# Reading an acidic, greasy helix: nanobody mutations against acyl carrier protein

Acyl carrier protein, the small carrier that shuttles growing fatty acyl chains between enzymes, poses a two-sided chemical problem. At this site, its helices expose a nonpolar patch (M38, I41, L44, F45) ringed by acids (D46, E48, E50, E52, E54, D57), with a basic corner at K15 and R18. A binder has to cover the grease and answer the charge at once.

The binder here is a nanobody, numbered sequentially along the chain shown rather than by an antibody scheme. Everything said below about structure and binding comes from computation; nothing was measured in a laboratory.

Target, acyl carrier protein: MPETIEERVLKVIAKTQRIPVETVTPQSSFEELGIDSMDSINILFDLESEFEVEIDDEQARHIRYVHEMIAGVTKLLEAKEKASQES

Starting nanobody: QVQLQESGGGLVQAGGSLRLSCAASGRTLSDYYMGWFRKAPGKEREFVAAIGKLGSRTYYADSVKGRFAFSRDNAKNTVYLQMNSLKPEDTAVYYCVASEGAGFHYPDADGYDYWGQGTQVTVSS

Computed backbone of the complex, before any changes:
């Protein structure tokens, strides 16, 4: 079974923060995971590499929960797929 | 094993511009986060800029934000640092750096495994 977008996002966050993947859940907040602003920037670097998408800084700045990041990545991938079908 | 070679340094008057280049050999740059650090006499190494593997995400030290622009051209296996509105305090040896990602942490020199030999930038008043 291929990994879900959720599983891949959780793995990226865990790898970037060097914490066990089982401690990262969609319901986790960045605050409770100890993710500061610098950590958030590094996570964005790794998410863009993993999914080959461009994440807008302004939209990402307001993310406080892991599920919001998962939703944002999912929306970007859906938009990317739709664009490739129309071209 | 990637090898990095900087070029484009030199002497320039304050307010001027330079473009640094960093060409890679041995490996393609598309697999690497890239960065620039600088070292001035009597100062510790200072983070300048980082760029993601796709080239779309950049981050800059506050001291250079708005004046420097980091870009990559993966087809040419080269990255560039466009330096505008140069000031005497920008005088330093500039190092091109690379990370495959395992230790990547954009402002921390220890997050980059591969370093060029450096190119001197001197800004006269």
């Amino acid at each position: 079974m291929p990994e879900t977008i959720e599983e891949r996002v959780l793995k990226v966050i865990a790898k970037t923060q060097r914490i066990p993947v089982e401690t990262v859940t969609p319901q986790s907040s960045f605050e409770e995971l100890g993710i500061d602003s610098m950590d958030s920037i590094n996570i964005l670097f790794d998410l863009e590499s993993e999914f080959e998408v461009e994440i807008d800084d302004e939209q990402a700045r307001h993310i406080r929960y892991v599920h919001e990041m998962i939703a944002g990545v999912t929306k970007l991938l859906e938009a990317k797929e739709k664009a490739s079908q129309e071209s | 094993q990637v090898q990095l070679q900087e070029s484009g340094g030199g002497l320039v008057q304050a307010g001027g511009s330079l473009r640094l280049s960093c060409a890679a050999s041995g490996r393609t740059l598309s697999d690497y986060y890239m960065g620039w650090f600088r070292k001035a006499p009597g100062k510790e190494r200072e983070f300048v800029a980082a760029i993601g593997k796709l080239g779309s995400r950049t981050y800059y030290a506050d001291s250079v934000k708005g004046r420097f622009a980091f870009s990559r051209d993966n087809a040419k296996n080269t990255v560039y640092l466009q330096m505008n509105s140069l000031k005497p305090e920008d005088t330093a040896v500039y190092y091109c750096v690379a990370s495959e990602g395992a230790g990547f942490h954009y402002p921390d020199a220890d997050g980059y495994d591969y370093w060029g030999q450096g190119t001197q930038v001197t800004v006269s008043s």

Each mutant below is compared with the template, meaning the running best design at that point.

1. Can CDR2 give up a charge and a hydroxyl together, through R57N+Y59F? In the template, R57 packs on the target's L44, F45 and E48, forms salt bridges with E48 and D57, and hydrogen-bonds to the backbone of I55; Y59 packs on I41 and F45. Predicted affinity falls sharply, and the template stays. The modelled complex no longer settles into a trustworthy arrangement, so new contacts can't be read. A likely reason is that asparagine has no charge with which to answer E48 and D57.

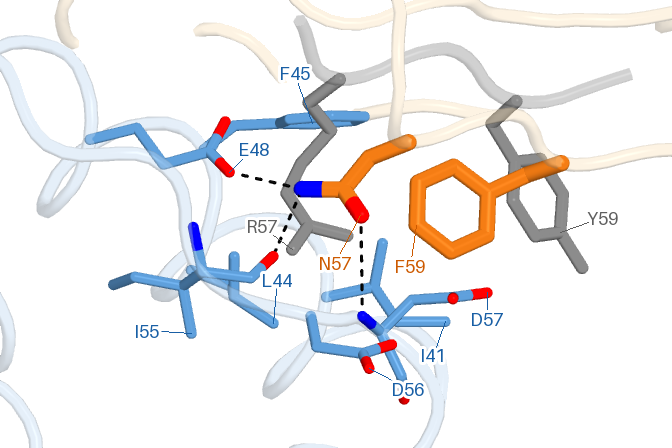
Close-up of R57N+Y59F near the target's I41, L44, F45, E48, I55, D56 and D57, with the old side chains in gray, the new ones in orange and the target's residues in blue. Here and below, any dashes link polar atoms that lie close in one sampled model; the description keeps to bonds found in a majority of the models.

2. What if methionine replaces two tyrosines, one in CDR1 and one in CDR3, as Y33M+Y106M? Y33 packs on the target's F45 and hydrogen-bonds to D46, while Y106 covers M38, I41, N42 and F45. This mutant is predicted to bind better and becomes the template. M33 packs on F45 and S49; M106 keeps M38, N42 and F45, along with its backbone hydrogen bond to N42. Nearby, K53 gains a salt bridge with E52. Flexible, nonpolar methionine probably suits this greasy patch, though the two mutations aren't separated.

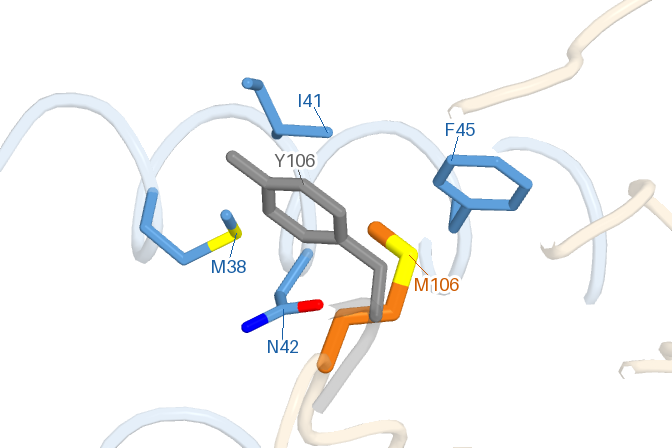
Close-up of Y106M near the target's M38, I41, N42 and F45.

3. Does the tip of CDR3 have room for more bulk and charge, as H105R+P107Y? In the new template, H105 hydrogen-bonds to the backbone of the target's T16 and packs on R18, while P107 has no steady contact. The pair is predicted to impair binding, so the template is kept. R105 forms a salt bridge with D39 and Y107 packs on M38, but F104 loses F45 and M106 loses M38. The new contacts probably don't repay that lost nonpolar cover.

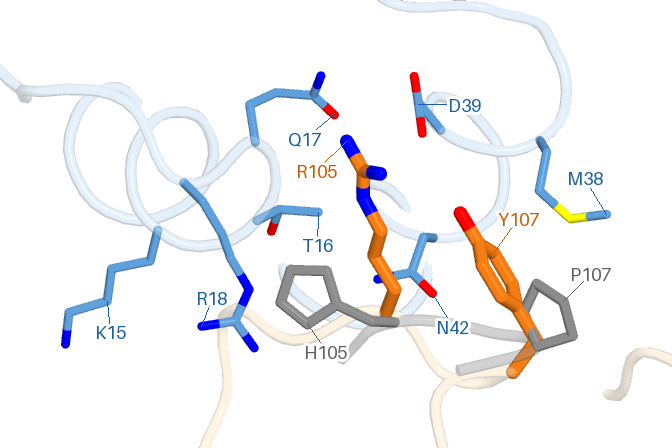
Close-up of H105R+P107Y near the target's K15, T16, Q17, R18, M38, D39 and N42.

4. Would tyrosine serve again at position 106 if its CDR3 neighbor were arginine, as H105R+M106Y? The template's H105 contacts T16 and R18, and its M106 covers M38, N42 and F45. This mutant is predicted to bind worse and is set aside. R105 reaches D39 but also lies close to R18, a like charge. Y106 gains I41 and loses F45, and K53 loses its salt bridge with E52. The repulsion from R18 may contribute, but the pair leaves the cause open.

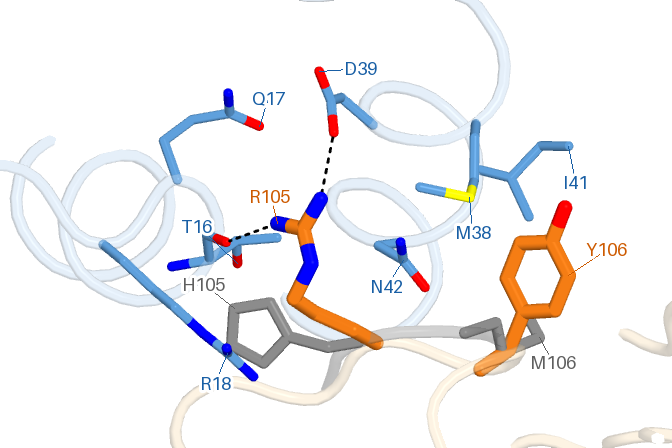
Close-up of H105R+M106Y near the target's T16, Q17, R18, M38, D39, I41 and N42.

5. How does CDR3 take two added positive charges, as E100K+H105R? E100 makes no steady contact in the template; H105 holds the backbone of T16 and packs on R18. Predicted affinity is essentially unchanged, and the template remains. K100 only grazes S49, while R105 still packs on R18 despite the like charge. F104 loses its backbone hydrogen bond to D46. Perhaps the extra positive charge, generally favorable near an acidic surface, offsets these small costs.

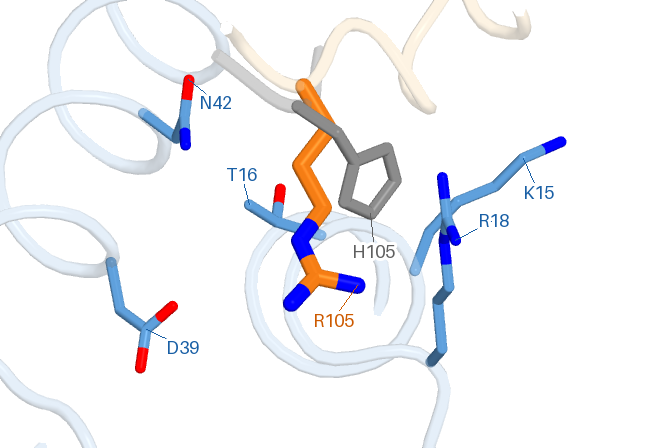
Close-up of H105R near the target's K15, T16, R18, D39 and N42.

6. Can smaller or reshaped side chains do the same work in CDR3, as H105N+M106L? H105 contacts T16 and R18, and M106 sits over M38, N42 and F45. Predicted affinity decreases, and the template isn't replaced. L106 keeps all of M106's contacts and adds I41, but N105 turns to N42 and gives up both T16 and R18. D108 also loses its salt bridge with R18. The weaker hold on R18 is a plausible reason, since the leucine's own contacts look sound.

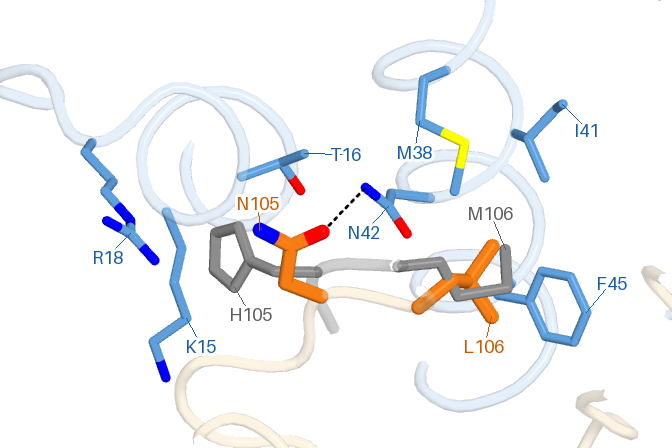
Close-up of H105N+M106L near the target's K15, T16, R18, M38, I41, N42 and F45.

7. Could an aromatic in CDR2 and a positive charge in CDR3 trade roles, as K53W+F104R? K53 forms a salt bridge with the target's E52 and hydrogen-bonds to the backbone of S49; F104 packs on F45 and makes a backbone hydrogen bond to D46. The exchange is predicted to be harmful, and the template holds its place. W53 still packs on S49, but R104 only brushes N42. The likely cost is a lost charge pair at E52 and a lost aromatic contact at F45, in unknown proportion.

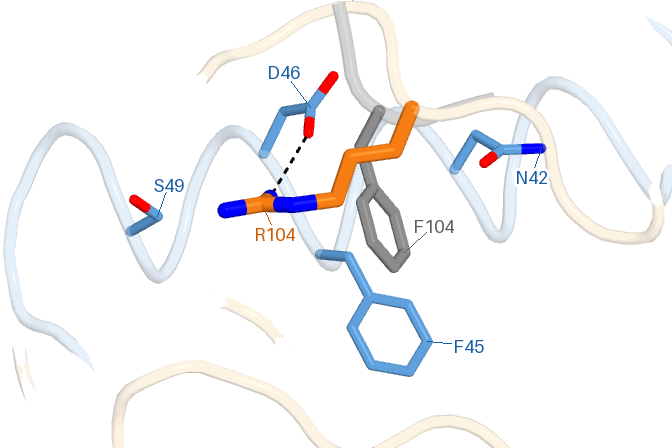
Close-up of F104R near the target's N42, F45, D46 and S49.

8. What happens when CDR3 loses one aromatic and gains another two positions along, as F104G+M106Y? F104 lies against F45, and M106 against M38, N42 and F45. Binding is predicted to be far worse, so the template carries on. G104 just touches N42, although Y106 covers M38, I41, N42 and F45 well. Glycine has no side chain to place on F45, which probably matters here, since the tyrosine's contacts look full.

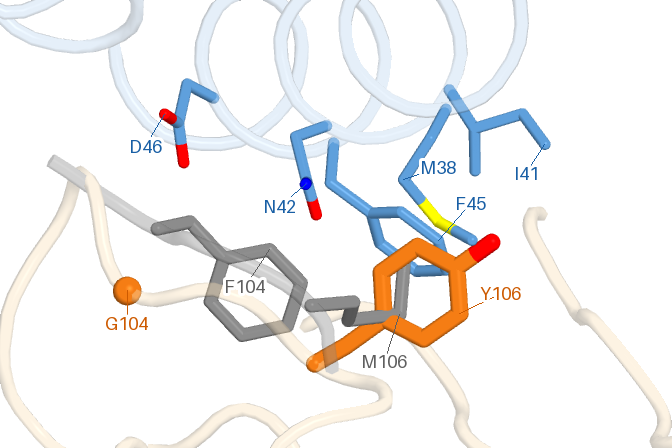
Close-up of F104G+M106Y near the target's M38, I41, N42, F45 and D46.

9. Will the greasy patch accept a charge from CDR3, as G101S+M106R? G101 only grazes D46, whereas M106 packs on M38, N42 and F45 and makes a backbone hydrogen bond to N42. The mutant is predicted to bind worse and isn't carried forward. S101 lightly touches K15. R106 has only faint contact with D39 and N42, and its backbone bond is gone. A charged side chain is a poor match for M38 and F45, which is the probable reason.

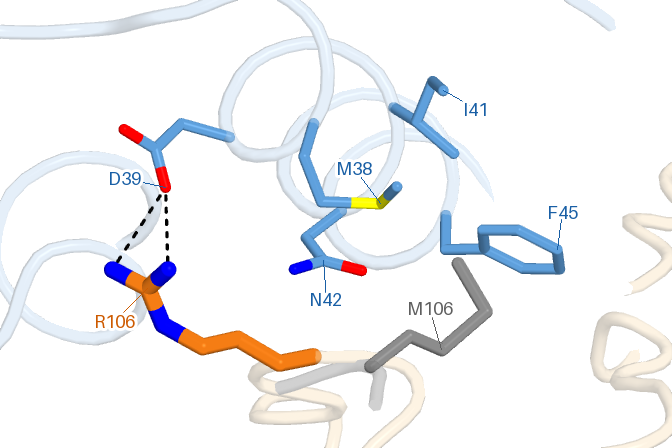
Close-up of M106R near the target's M38, D39, I41, N42 and F45.

10. Does the hydroxyl of Y59 in CDR2 matter, tested here as Y59F+D110T? Y59 packs on the target's M38, I41 and F45, and D110 in CDR3 merely skims R18. The pair is predicted to be harmless, with no clear gain, so the template is unchanged. F59 keeps all three contacts and T110 still skims R18. The aromatic ring seems to do the work at 59. That also makes R57N the likelier culprit in the first mutant, though the template has changed since.

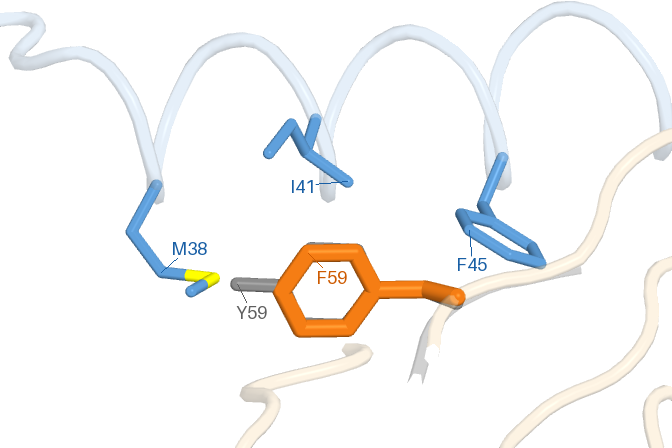
Close-up of Y59F near the target's M38, I41 and F45.

11. Can position 59 do without a ring while position 104 takes a charge, as Y59I+F104R? Y59 covers M38, I41 and F45; F104 packs on F45. Predicted affinity drops, and the template stays in use. I59 keeps I41 and F45 but loses M38. R104 forms a salt bridge with D39, yet sits near R18, and K53 loses its bonds to S49 and E52. Swapping an aromatic contact for a charge that also faces R18 is probably a poor bargain.

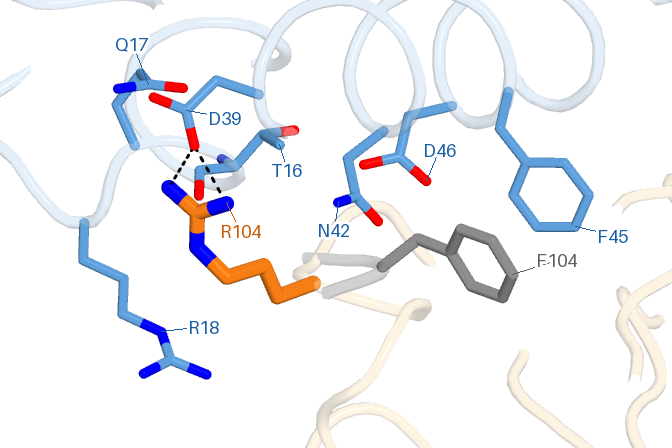
Close-up of F104R near the target's T16, Q17, R18, D39, N42, F45 and D46.

12. If methionine works at 33 and 106, would phenylalanine work too, as M33F+M106F? M33 in CDR1 packs on F45 and S49, and M106 in CDR3 on M38, N42 and F45. The answer is a large predicted loss, and the template survives. Both phenylalanines keep those contacts, and F106 even adds I41. Around them, A50 loses F45 and K53 loses S49 and E52. Rigid rings may crowd their neighbors, but the contacts don't fully explain so large a fall.

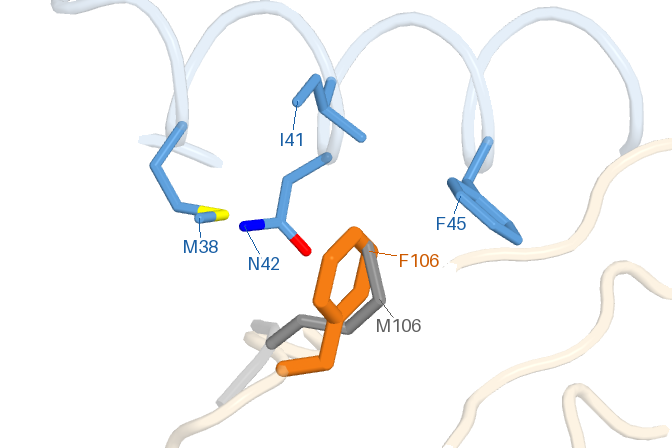
Close-up of M106F near the target's M38, I41, N42 and F45.

13. What if CDR2 loses a positive charge while CDR3 gains a negative one, as K53T+H105D? K53 pairs with E52 and bonds to the backbone of S49; H105 bonds to the backbone of T16 and packs on R18. The mutant is predicted to bind worse, leaving the template as it was. T53 barely reaches S49, and D105 hydrogen-bonds to N42 instead. Both mutations make the binder more negative, which probably suits an acidic target poorly.

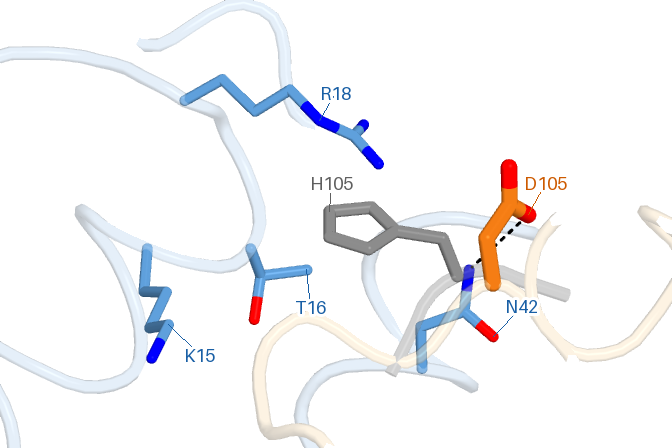
Close-up of H105D near the target's K15, T16, R18 and N42.

14. Can the patch tolerate arginine in CDR2 while a CDR3 glycine becomes bulky, as Y59R+G103F? Y59 packs on M38, I41 and F45, and G103 makes a backbone hydrogen bond to D46. Predicted affinity falls steeply, and the template is retained. R59 keeps only F45, while F103 packs on K15 and no longer bonds to D46. A charge among nonpolar residues is a likely problem, but the bulk at 103 may share the blame.

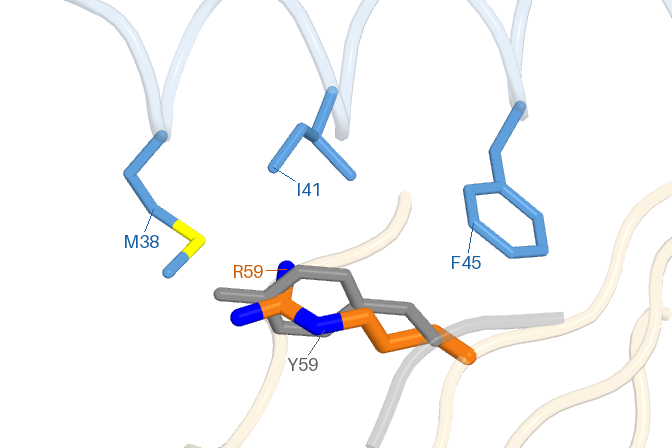
Close-up of Y59R near the target's M38, I41 and F45.

15. Is there unused space in CDR3 for a lysine and a tyrosine, as A102K+P107Y? A102 packs on the target's K15, and P107 has no steady contact. This mutant is predicted to improve binding and becomes the new template. K102 lightly touches K15 and D46, Y107 packs on M38, and M106 gains I41 while losing N42. Added positive charge near D46 and added aromatic surface at M38 both fit. Still, Y107 made the same contact beside R105 in a weaker-scoring mutant, so that contact alone can't be the whole story.

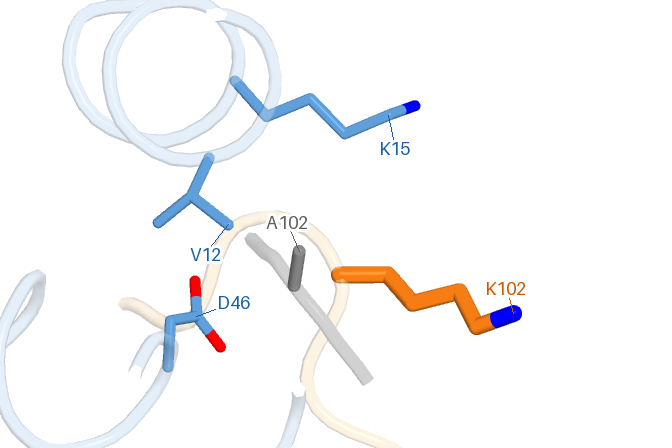
Close-up of A102K near the target's V12, K15 and D46.

16. Would a little more grease in CDR2 and one less acid in CDR3 help, as A50V+E100K? A50 packs on F45, and E100 grazes S49. Binding is again predicted to improve, and this mutant becomes the template. V50 still packs on F45 and K100 still grazes S49, while K102 now forms a salt bridge with E50 and F104 packs on D46. Valine offers F45 more nonpolar surface, and lysine suits the acidic surroundings better than glutamate; either or both may contribute.

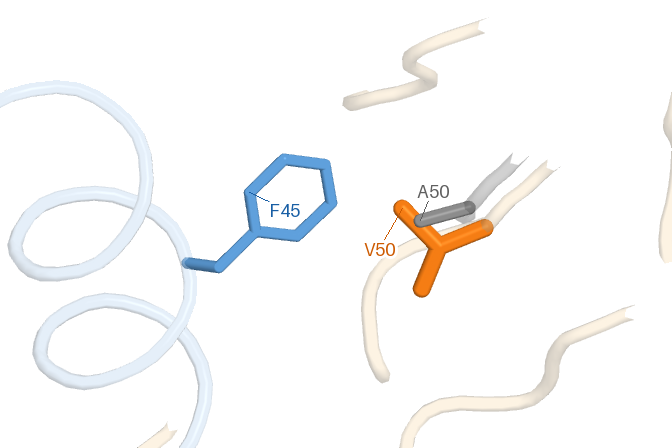
Close-up of A50V near the target's F45.

17. What follows from trimming position 50 back and lengthening an acid in CDR3, as V50A+D108E? V50 packs on F45, and D108 forms a salt bridge with R18. The mutant is predicted to bind far worse, so the template stands. A50 still touches F45 and E108 still pairs with R18, but K102 loses its backbone hydrogen bond to D46 and M106 loses M38. Less nonpolar surface at 50 may matter, yet these contacts don't account for the size of the drop.

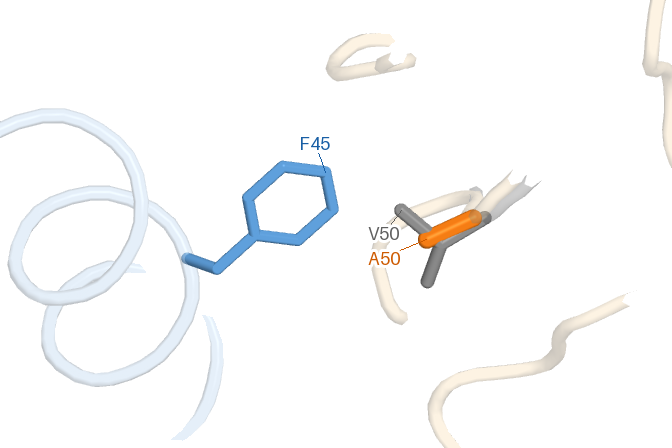
Close-up of V50A near the target's F45.

The best design overall is therefore the A50V+E100K mutant, which also carries Y33M, Y106M, A102K and P107Y. It is predicted to bind far better than the starting nanobody.

Final nanobody: QVQLQESGGGLVQAGGSLRLSCAASGRTLSDYMMGWFRKAPGKEREFVAVIGKLGSRTYYADSVKGRFAFSRDNAKNTVYLQMNSLKPEDTAVYYCVASKGKGFHMYDADGYDYWGQGTQVTVSS

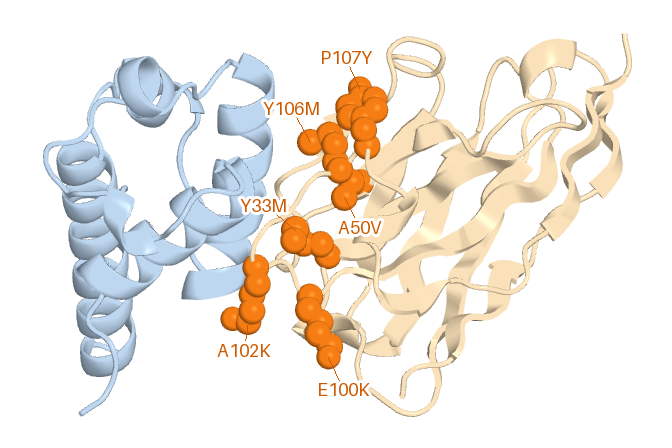
The whole final complex, with the target in pale blue, the binder in pale orange and the side chains that differ from the start as orange spheres.

What does this target want from a binder? The predictions favor a nonpolar center with positive charge around it. Over M38, I41 and F45, they favor methionine at 33 and 106, valine at 50, an aromatic at 59 and phenylalanine at 104. Position 106 looks demanding: tyrosine, leucine, phenylalanine and arginine all appear in weaker predicted mutants, though always with a partner mutation. At 59, phenylalanine is tolerated, while isoleucine and arginine appear only in mutants that lose affinity. Arginine and glycine at 104 fare no better.

Around that center, the acids call for basic side chains: R57 for E48 and D57, K53 for E52, and K102 for E50. K100 seems acceptable, with little contact of its own. The basic corner wants the reverse, with D108 pairing with R18 and H105 holding T16 and R18. Arginine at 105 is tolerated in one pairing, while asparagine and aspartate appear only in weaker mutants. Y107 can add cover at M38, but its value seems to depend on its neighbors.

The things to avoid are charges pushed into the greasy patch, lost positive charge facing the acids, and bulk at G103, where the backbone meets D46. Because every mutant here combines two mutations, these are leanings rather than rules, and single mutations would be the natural way to test them.